# Substitutions in a nanobody against a VapC toxin

The target is a VapC family toxin from a type II toxin-antitoxin system of Nonomuraea. The site considered here is a largely helical surface that mixes nonpolar, polar and charged side chains.

The target sequence, possibly a single domain: MIGGRIFDTSAILDFSRGRGGTQYTQAVVWHSLEDGLVIVTPAPAVAAAIAQLPDHRHDVVDVLLGLPITVVTETTRGSIPALAQVLRPANAQAAYAGTAGAVALAAQQRGWPVLTRDPKPLSDLWPDLRLEVIPA

The starting nanobody (VHH): QVQLQESGGGLVQSGGSLRLSCAASRNISDFLRMGWYRQAPGNQRELVASIFSNGRKNYVDSVKGRFTISRDIAENTVYLQMNSLNPEDTAVYYCKGILFARPGIGIYWGKGTQVTVSS

Structure prediction before any mutation:
């Protein structure tokens, strides 16, 4: 019934940095608010984005997380079996297991595309993922 | 294009109250989030209180119960009521606003207003 997108680390960074040519993700969020579309931000992807941002940009991430359309998905003990299933087809390359796995799981559970600037790690992990690539 | 102007700062004795105002040149209902930050000499600027477009309010722990953020949409103004002030509240207080504007996110700061709490 309700549609949406999964944001990976790169989409969260694109939203938060606000540099020229990076307004695509901000426009996606704007249209999502207008149309009642959901934005899923997996907690590991949020953490990885915050770790790469200067302190004065952390409140821009808070704005994204605080929107009424934003869902933050957590990795819990209960999610471990489903996460393992997502990682199994790629032979679980360690470099991608945390953040990329959480993103792929969220996308698989909802049947929504992942918004990403960085499609290769996700397609390597799960080739059937629908990807919406942020333009350069 | 968006301007934020703080007022209401000053010198006050410990235990006293001040009300800060942040007047916006744009309809404040357009802001996704407005807030108050403060910076004491030698420190980083820190969040004090914020208000989201849906009215949800957040406060840093050190001001909970003493400070209240509010807004008046008709006056295009965000307020910070500061009660039970102590010397550690001494800082420059800044208004910040975040909104969607074509072509994206606009982030705006006021010039700041000095609050000095004497013992």

Every structure and change in binding here comes from computational prediction, not from experiment. Residues are numbered sequentially along each chain, not by an antibody scheme. All substitutions are in the binder, and each variant is compared with its parent, the best design so far. The starting design has no reliably predicted position on the target.

## N58K and G104D

What happens when CDR2 gains a positive charge, N58K, and CDR3 a negative one, G104D? The variant is predicted to bind worse, so the starting design remains the parent. Neither can be placed reliably on the target, which leaves no contacts to explain the difference.

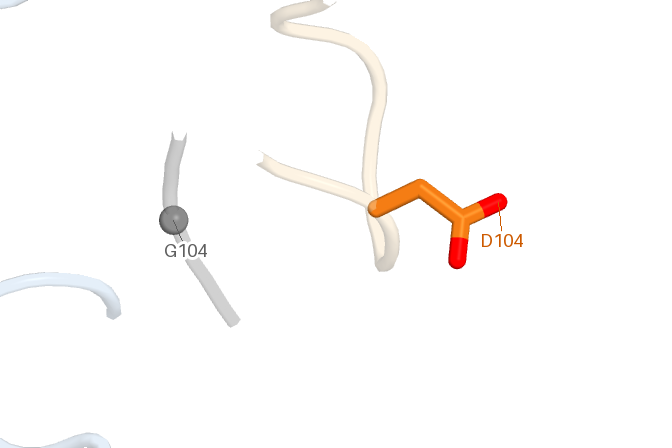
G104D, with the old binder laid onto the new pose, the old side chain gray and the new one orange; target residues, blue in close-ups, are too distant to be drawn. These views use one predicted model apiece and draw its polar contacts as dashes; only those that persist from model to model count as bonds in the text.

## L32K and G104I

How about L32K in CDR1 together with G104I? This pair is predicted to impair binding and is dropped. Lysine puts a charge in place of a nonpolar side chain, and isoleucine restricts a backbone that glycine leaves flexible. Without a dependable model of the complex, neither can be singled out.

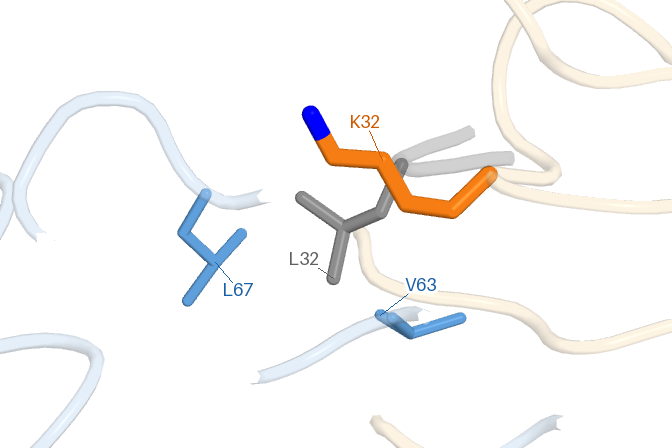
L32K with target residues V63 and L67.

## I105T and I107T

What comes of making CDR3 more polar with I105T and I107T? The variant is a poorer predicted binder, and both isoleucines stay. Threonine is branched like isoleucine but is smaller and carries a hydroxyl. Lost nonpolar surface may be the cause, though the binder's position is still uncertain.

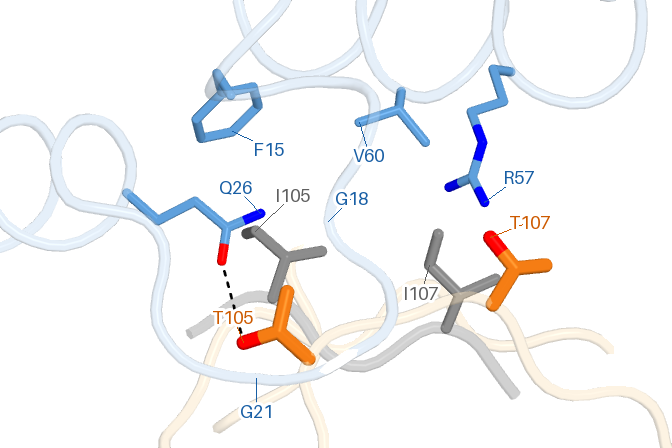
I105T and I107T with target residues F15, G18, G21, Q26, R57 and V60.

## F52Y and F100W

What does exchanging one aromatic ring for another do, with F52Y in CDR2 and F100W in CDR3? The variant is predicted to bind better and becomes the parent.

The binder now has a well-defined position. Its Y52 rests against target D62 and hydrogen-bonds to it, something a phenylalanine side chain cannot do. Its W100 lies against target Q26, V29, W30 and L33, a mostly nonpolar helical patch that suits a broad indole ring. Either substitution could account for the gain, and since they arrive together, neither gets sole credit.

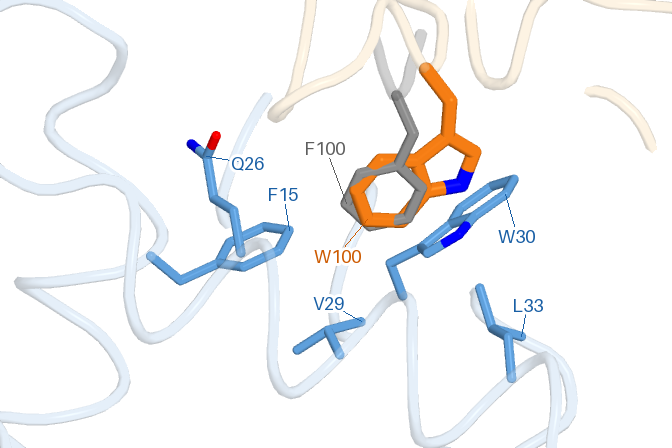
F100W with target residues F15, Q26, V29, W30 and L33.

## R102Y and P103F

What if R102Y and P103F add more aromatic rings to CDR3? Together they are predicted to be deleterious, and the parent stands. In the parent, R102 leans on target W30 and forms a salt bridge with target E34, while P103 touches target Q23. The variant has no reliable placement. Tyrosine cannot keep the salt bridge, and removing proline may loosen the loop.

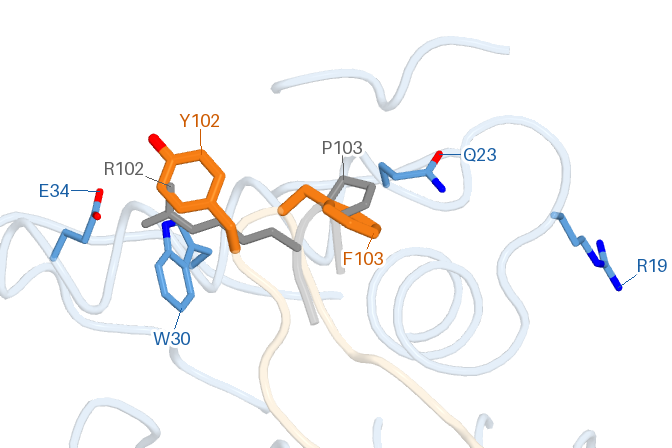
P103F and R102Y with target residues R19, Q23, W30 and E34.

## Y52F and I98E

How does the binder fare when the reversion Y52F is paired with I98E in CDR3? It is predicted to bind far worse, and neither substitution is kept. The binding geometry becomes uncertain. Y52F removes the hydroxyl available to target D62, while I98E puts a carboxylate where isoleucine sits against target D59 and V63. Repulsion from D59 is a plausible cause, but this variant cannot separate the two changes.

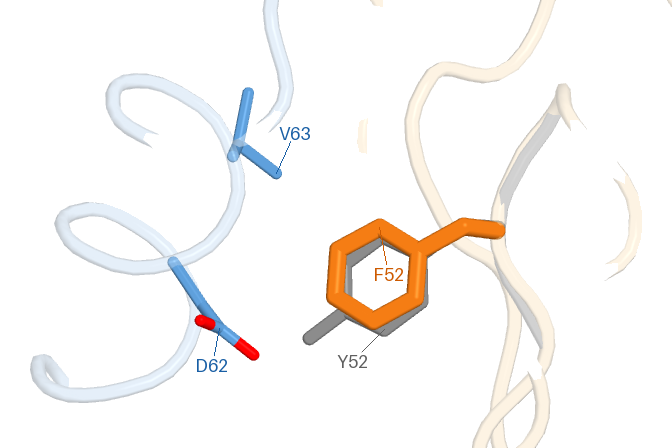
Y52F with target residues D62 and V63, the variant laid onto the parent's pose.

## A101Q and I105Y

What follows from enlarging two CDR3 side chains with A101Q and I105Y? The pair is predicted to be about neutral and is not carried forward.

Binder A101 has no consistent target contact, and Q101 only grazes target W30. Binder I105 lies against target F15 and Q26, with a backbone hydrogen bond to Q26. Tyrosine keeps these contacts, reaches target G18 and V60, and hydrogen-bonds to the target backbone at F15, S16 and G18. Binder P103 also gains a backbone hydrogen bond with target A27. Extra contacts therefore need not improve predicted binding, perhaps because polar groups must give up water to make them.

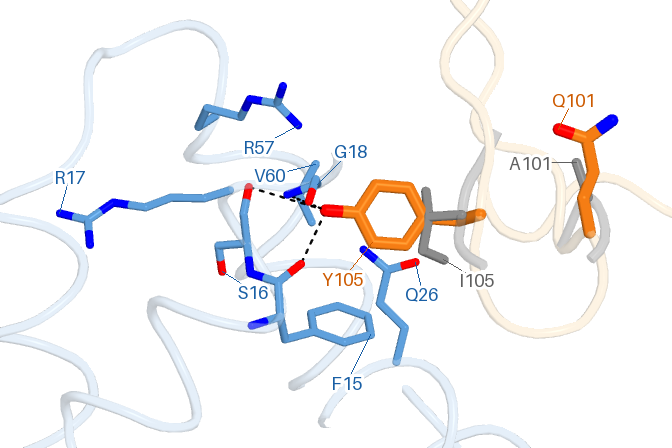
I105Y and A101Q with target residues F15, S16, R17, G18, Q26, R57 and V60.

## W100I and I105Q

What is the effect of combining W100I with I105Q? The variant is a far poorer predicted binder and is discarded. It no longer has a dependable position on the target. Isoleucine probably covers less of the patch around target V29, W30 and L33 than tryptophan does, and glutamine offers target F15 a polar amide in place of hydrocarbon. Either or both could matter.

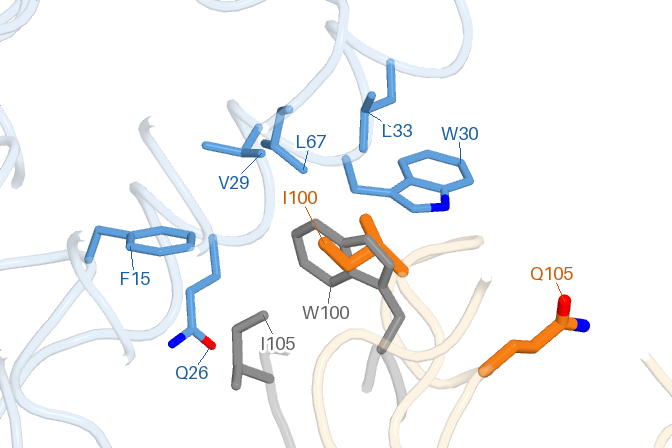
W100I and I105Q with target residues F15, Q26, V29, W30, L33 and L67.

## I98D

What does I98D do by itself? It is predicted to impair binding severely, so I98 stays. Isoleucine lies against target D59 and V63, whereas the aspartate variant cannot be placed with confidence. It likely loses nonpolar contact and brings two negative charges together. This suggests that I98E could have been enough to cause the earlier large loss.

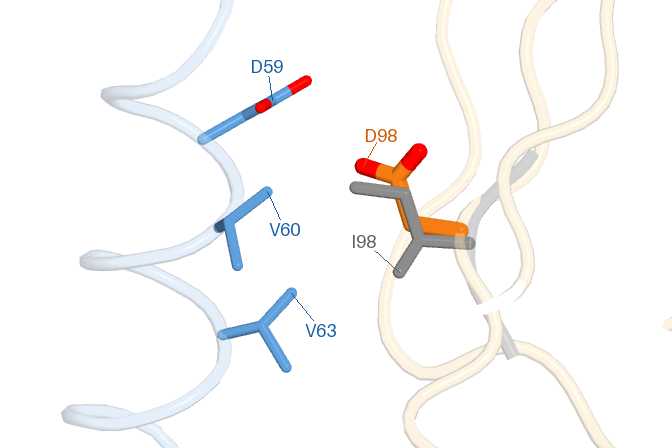
I98D with target residues D59, V60 and V63, the variant laid onto the parent's pose.

## I105L

What happens when I105L moves the branch point of a side chain? The substitution is predicted to be beneficial and joins the parent.

Like isoleucine, L105 rests on target F15 and Q26 and makes the backbone hydrogen bond to Q26. The visible difference is nearby, where the backbones of binder P103 and target A27 form a hydrogen bond. Leucine may let the loop settle more comfortably. That same bond appears in the neutral variant with A101Q and I105Y, however, so it is an incomplete explanation.

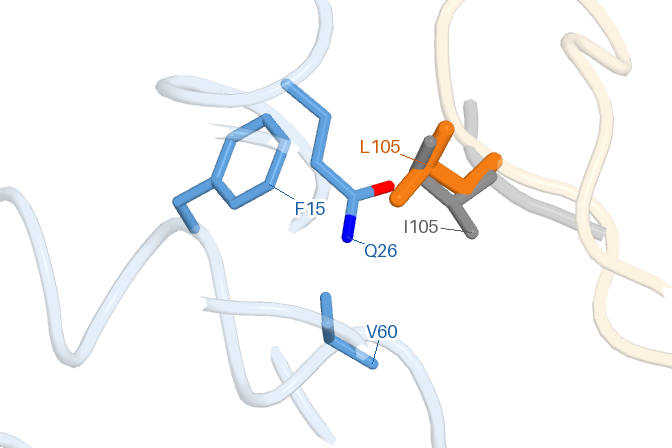
I105L with target residues F15, Q26 and V60.

## R33A and G104L

What results from shortening a CDR1 side chain, R33A, while adding one in CDR3, G104L? The variant is a better predicted binder, and both substitutions are carried forward.

Binder R33 lies against target D59 and V63 and forms a salt bridge with D59, while A33 merely brushes V63. Binder G104 only skims target Q23 and Q26, while L104 makes firm contact with Q23. Elsewhere, binder Y37, Y52 and I98 gain contacts with target H56, V63 and V60, respectively, and the backbone bond between binder P103 and target A27 disappears.

Removing the long arginine may let the surfaces fit more closely, or leucine may supply the gain. In either case, a design can lose a salt bridge and still improve in prediction.

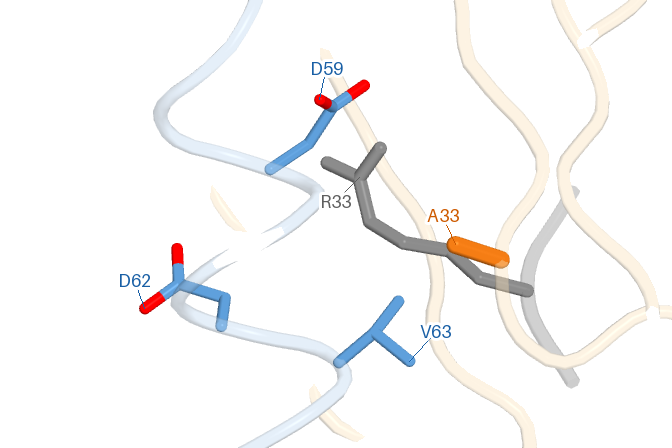
R33A with target residues D59, D62 and V63.

## S29A

How does removing a CDR1 hydroxyl with S29A play out? It is predicted to be roughly neutral, and the parent keeps S29. Neither serine nor alanine contacts the target consistently. The salt bridge between binder R56 and target D62 is absent in this variant, which suggests that it contributes little.

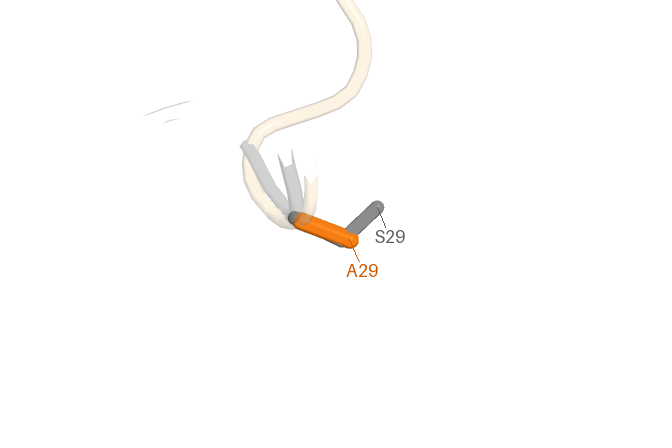
S29A, with no target residue near enough to be drawn.

## W100R

What if W100R trades one large side chain for another? The variant is predicted to bind much worse, and W100 is retained. In the parent, tryptophan covers target V29, W30 and L33, but with arginine the binder's placement becomes unreliable. This single substitution shows that position 100 matters, probably because a flexible, charged side chain is a poor match for that nonpolar patch.

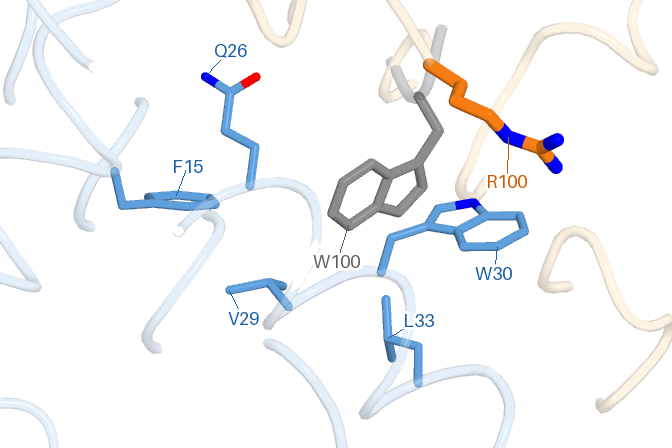
W100R with target residues F15, Q26, V29, W30 and L33.

## K96Y and L105R

What comes of relocating a positive charge within CDR3 through K96Y and L105R? The pair is predicted to be strongly deleterious and is dropped. Binder K96 forms a salt bridge with target D59 and a hydrogen bond to the backbone of target H56. Tyrosine cannot supply that charge, and L105R puts a charge where leucine meets target F15. The variant has no trustworthy geometry, and either change may be responsible.

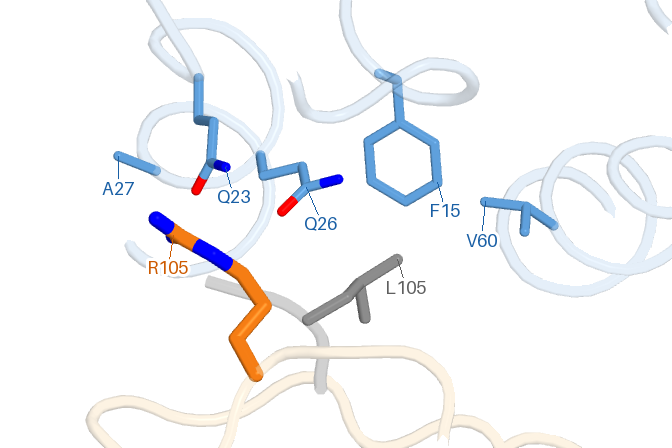
L105R with target residues F15, Q23, Q26, A27 and V60, the variant laid onto the parent's pose.

## L105E

And a negative charge on its own, L105E? This variant is a much poorer predicted binder, so leucine stays. The parent's contacts from L105 to target F15 and Q26 give way to an uncertain arrangement. A carboxylate is probably costly to bury beside a phenyl ring, which fits the losses in the paired variants carrying threonine, glutamine or arginine here.

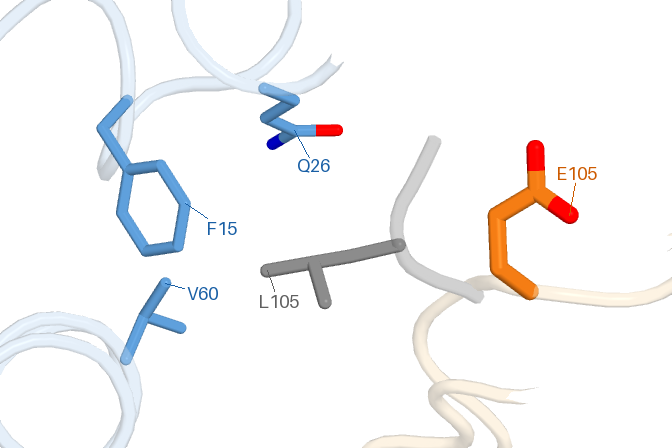
L105E with target residues F15, Q26 and V60, the variant laid onto the parent's pose.

## R56Y and L105Y

How do two tyrosines fare, R56Y in CDR2 and L105Y in CDR3? They are predicted to impair binding greatly, and the parent is unchanged. R56Y removes the charge that pairs with target D62, L105Y replaces the leucine against target F15 and Q26, and the variant cannot be reliably positioned.

The contacts do not readily explain so large a loss, since earlier variants tolerate both Y105 and the absence of that salt bridge. Tyrosine may fit poorly at binder position 56, or Y105 may be harder to accommodate now that L104 is its neighbor.

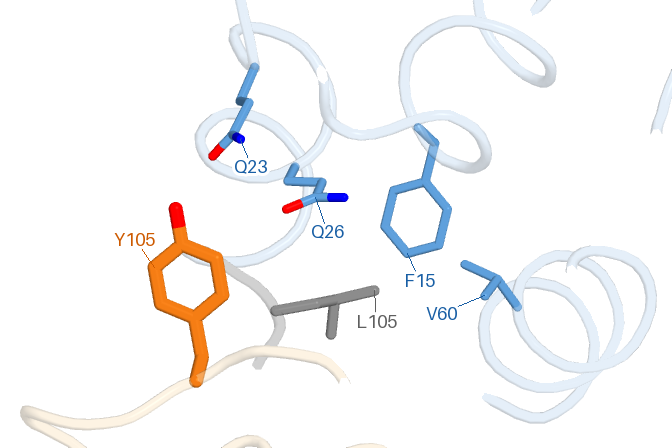
L105Y with target residues F15, Q23, Q26 and V60, the variant laid onto the parent's pose.

## L32V and Y52L

What happens with two smaller side chains, L32V and Y52L? The variant is predicted to bind worse and is not kept. Binder V32 touches target V63 just as L32 does. Binder L52 still meets target D62 but lacks tyrosine's hydrogen bond to it and its contact with V63. The salt bridge from binder R56 to D62 is also lost. The contacts point toward Y52L, although it is not tested alone.

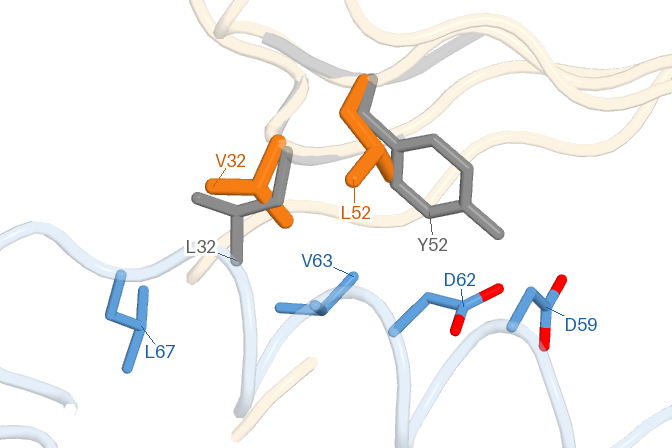
Y52L and L32V with target residues D59, D62, V63 and L67.

## The design with R33A, F52Y, F100W, G104L and I105L

The best design overall carries these five substitutions. It is predicted to bind far better than the starting nanobody, and its interface is modelled with confidence.

Its sequence: QVQLQESGGGLVQSGGSLRLSCAASRNISDFLAMGWYRQAPGNQRELVASIYSNGRKNYVDSVKGRFTISRDIAENTVYLQMNSLNPEDTAVYYCKGILWARPLLGIYWGKGTQVTVSS

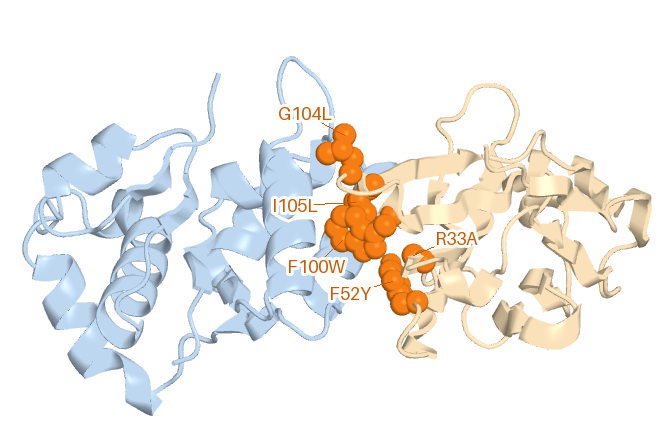
The whole final complex, with the target pale blue, the binder pale orange and the side chains that differ from the start as orange spheres.

## What this target wants from a binder

The predictions favor a largely nonpolar CDR3 surface. Binder W100 provides a broad aromatic ring for target V29, W30 and L33, and binder I98 provides an aliphatic side chain for target D59, V60 and V63. At binder position 105, against target F15 and Q26, leucine is preferred to isoleucine. Binder R102, P103 and L104 extend the contact over target W30, A27 and Q23.

Around the target's acidic residues, the predictions favor hydrogen-bond donors and well-placed positive charge. Binder K96 and framework Y37 engage target D59 and H56, while binder Y52 and R56 engage target D62, though the R56 salt bridge appears dispensable. Nearby, binder L32 and Y52 cover target V63, and a small residue at binder position 33 is favored when paired with L104.

The clearest things to avoid are an acid at binder position 98 or 105 and arginine at 100, each of which alone causes a large predicted loss. Replacing binder Y52 or K96 also looks unfavorable, although that evidence comes only from paired substitutions. Across these variants, matching each side chain to the local surface is a better guide to predicted binding than adding hydrogen bonds or keeping every salt bridge.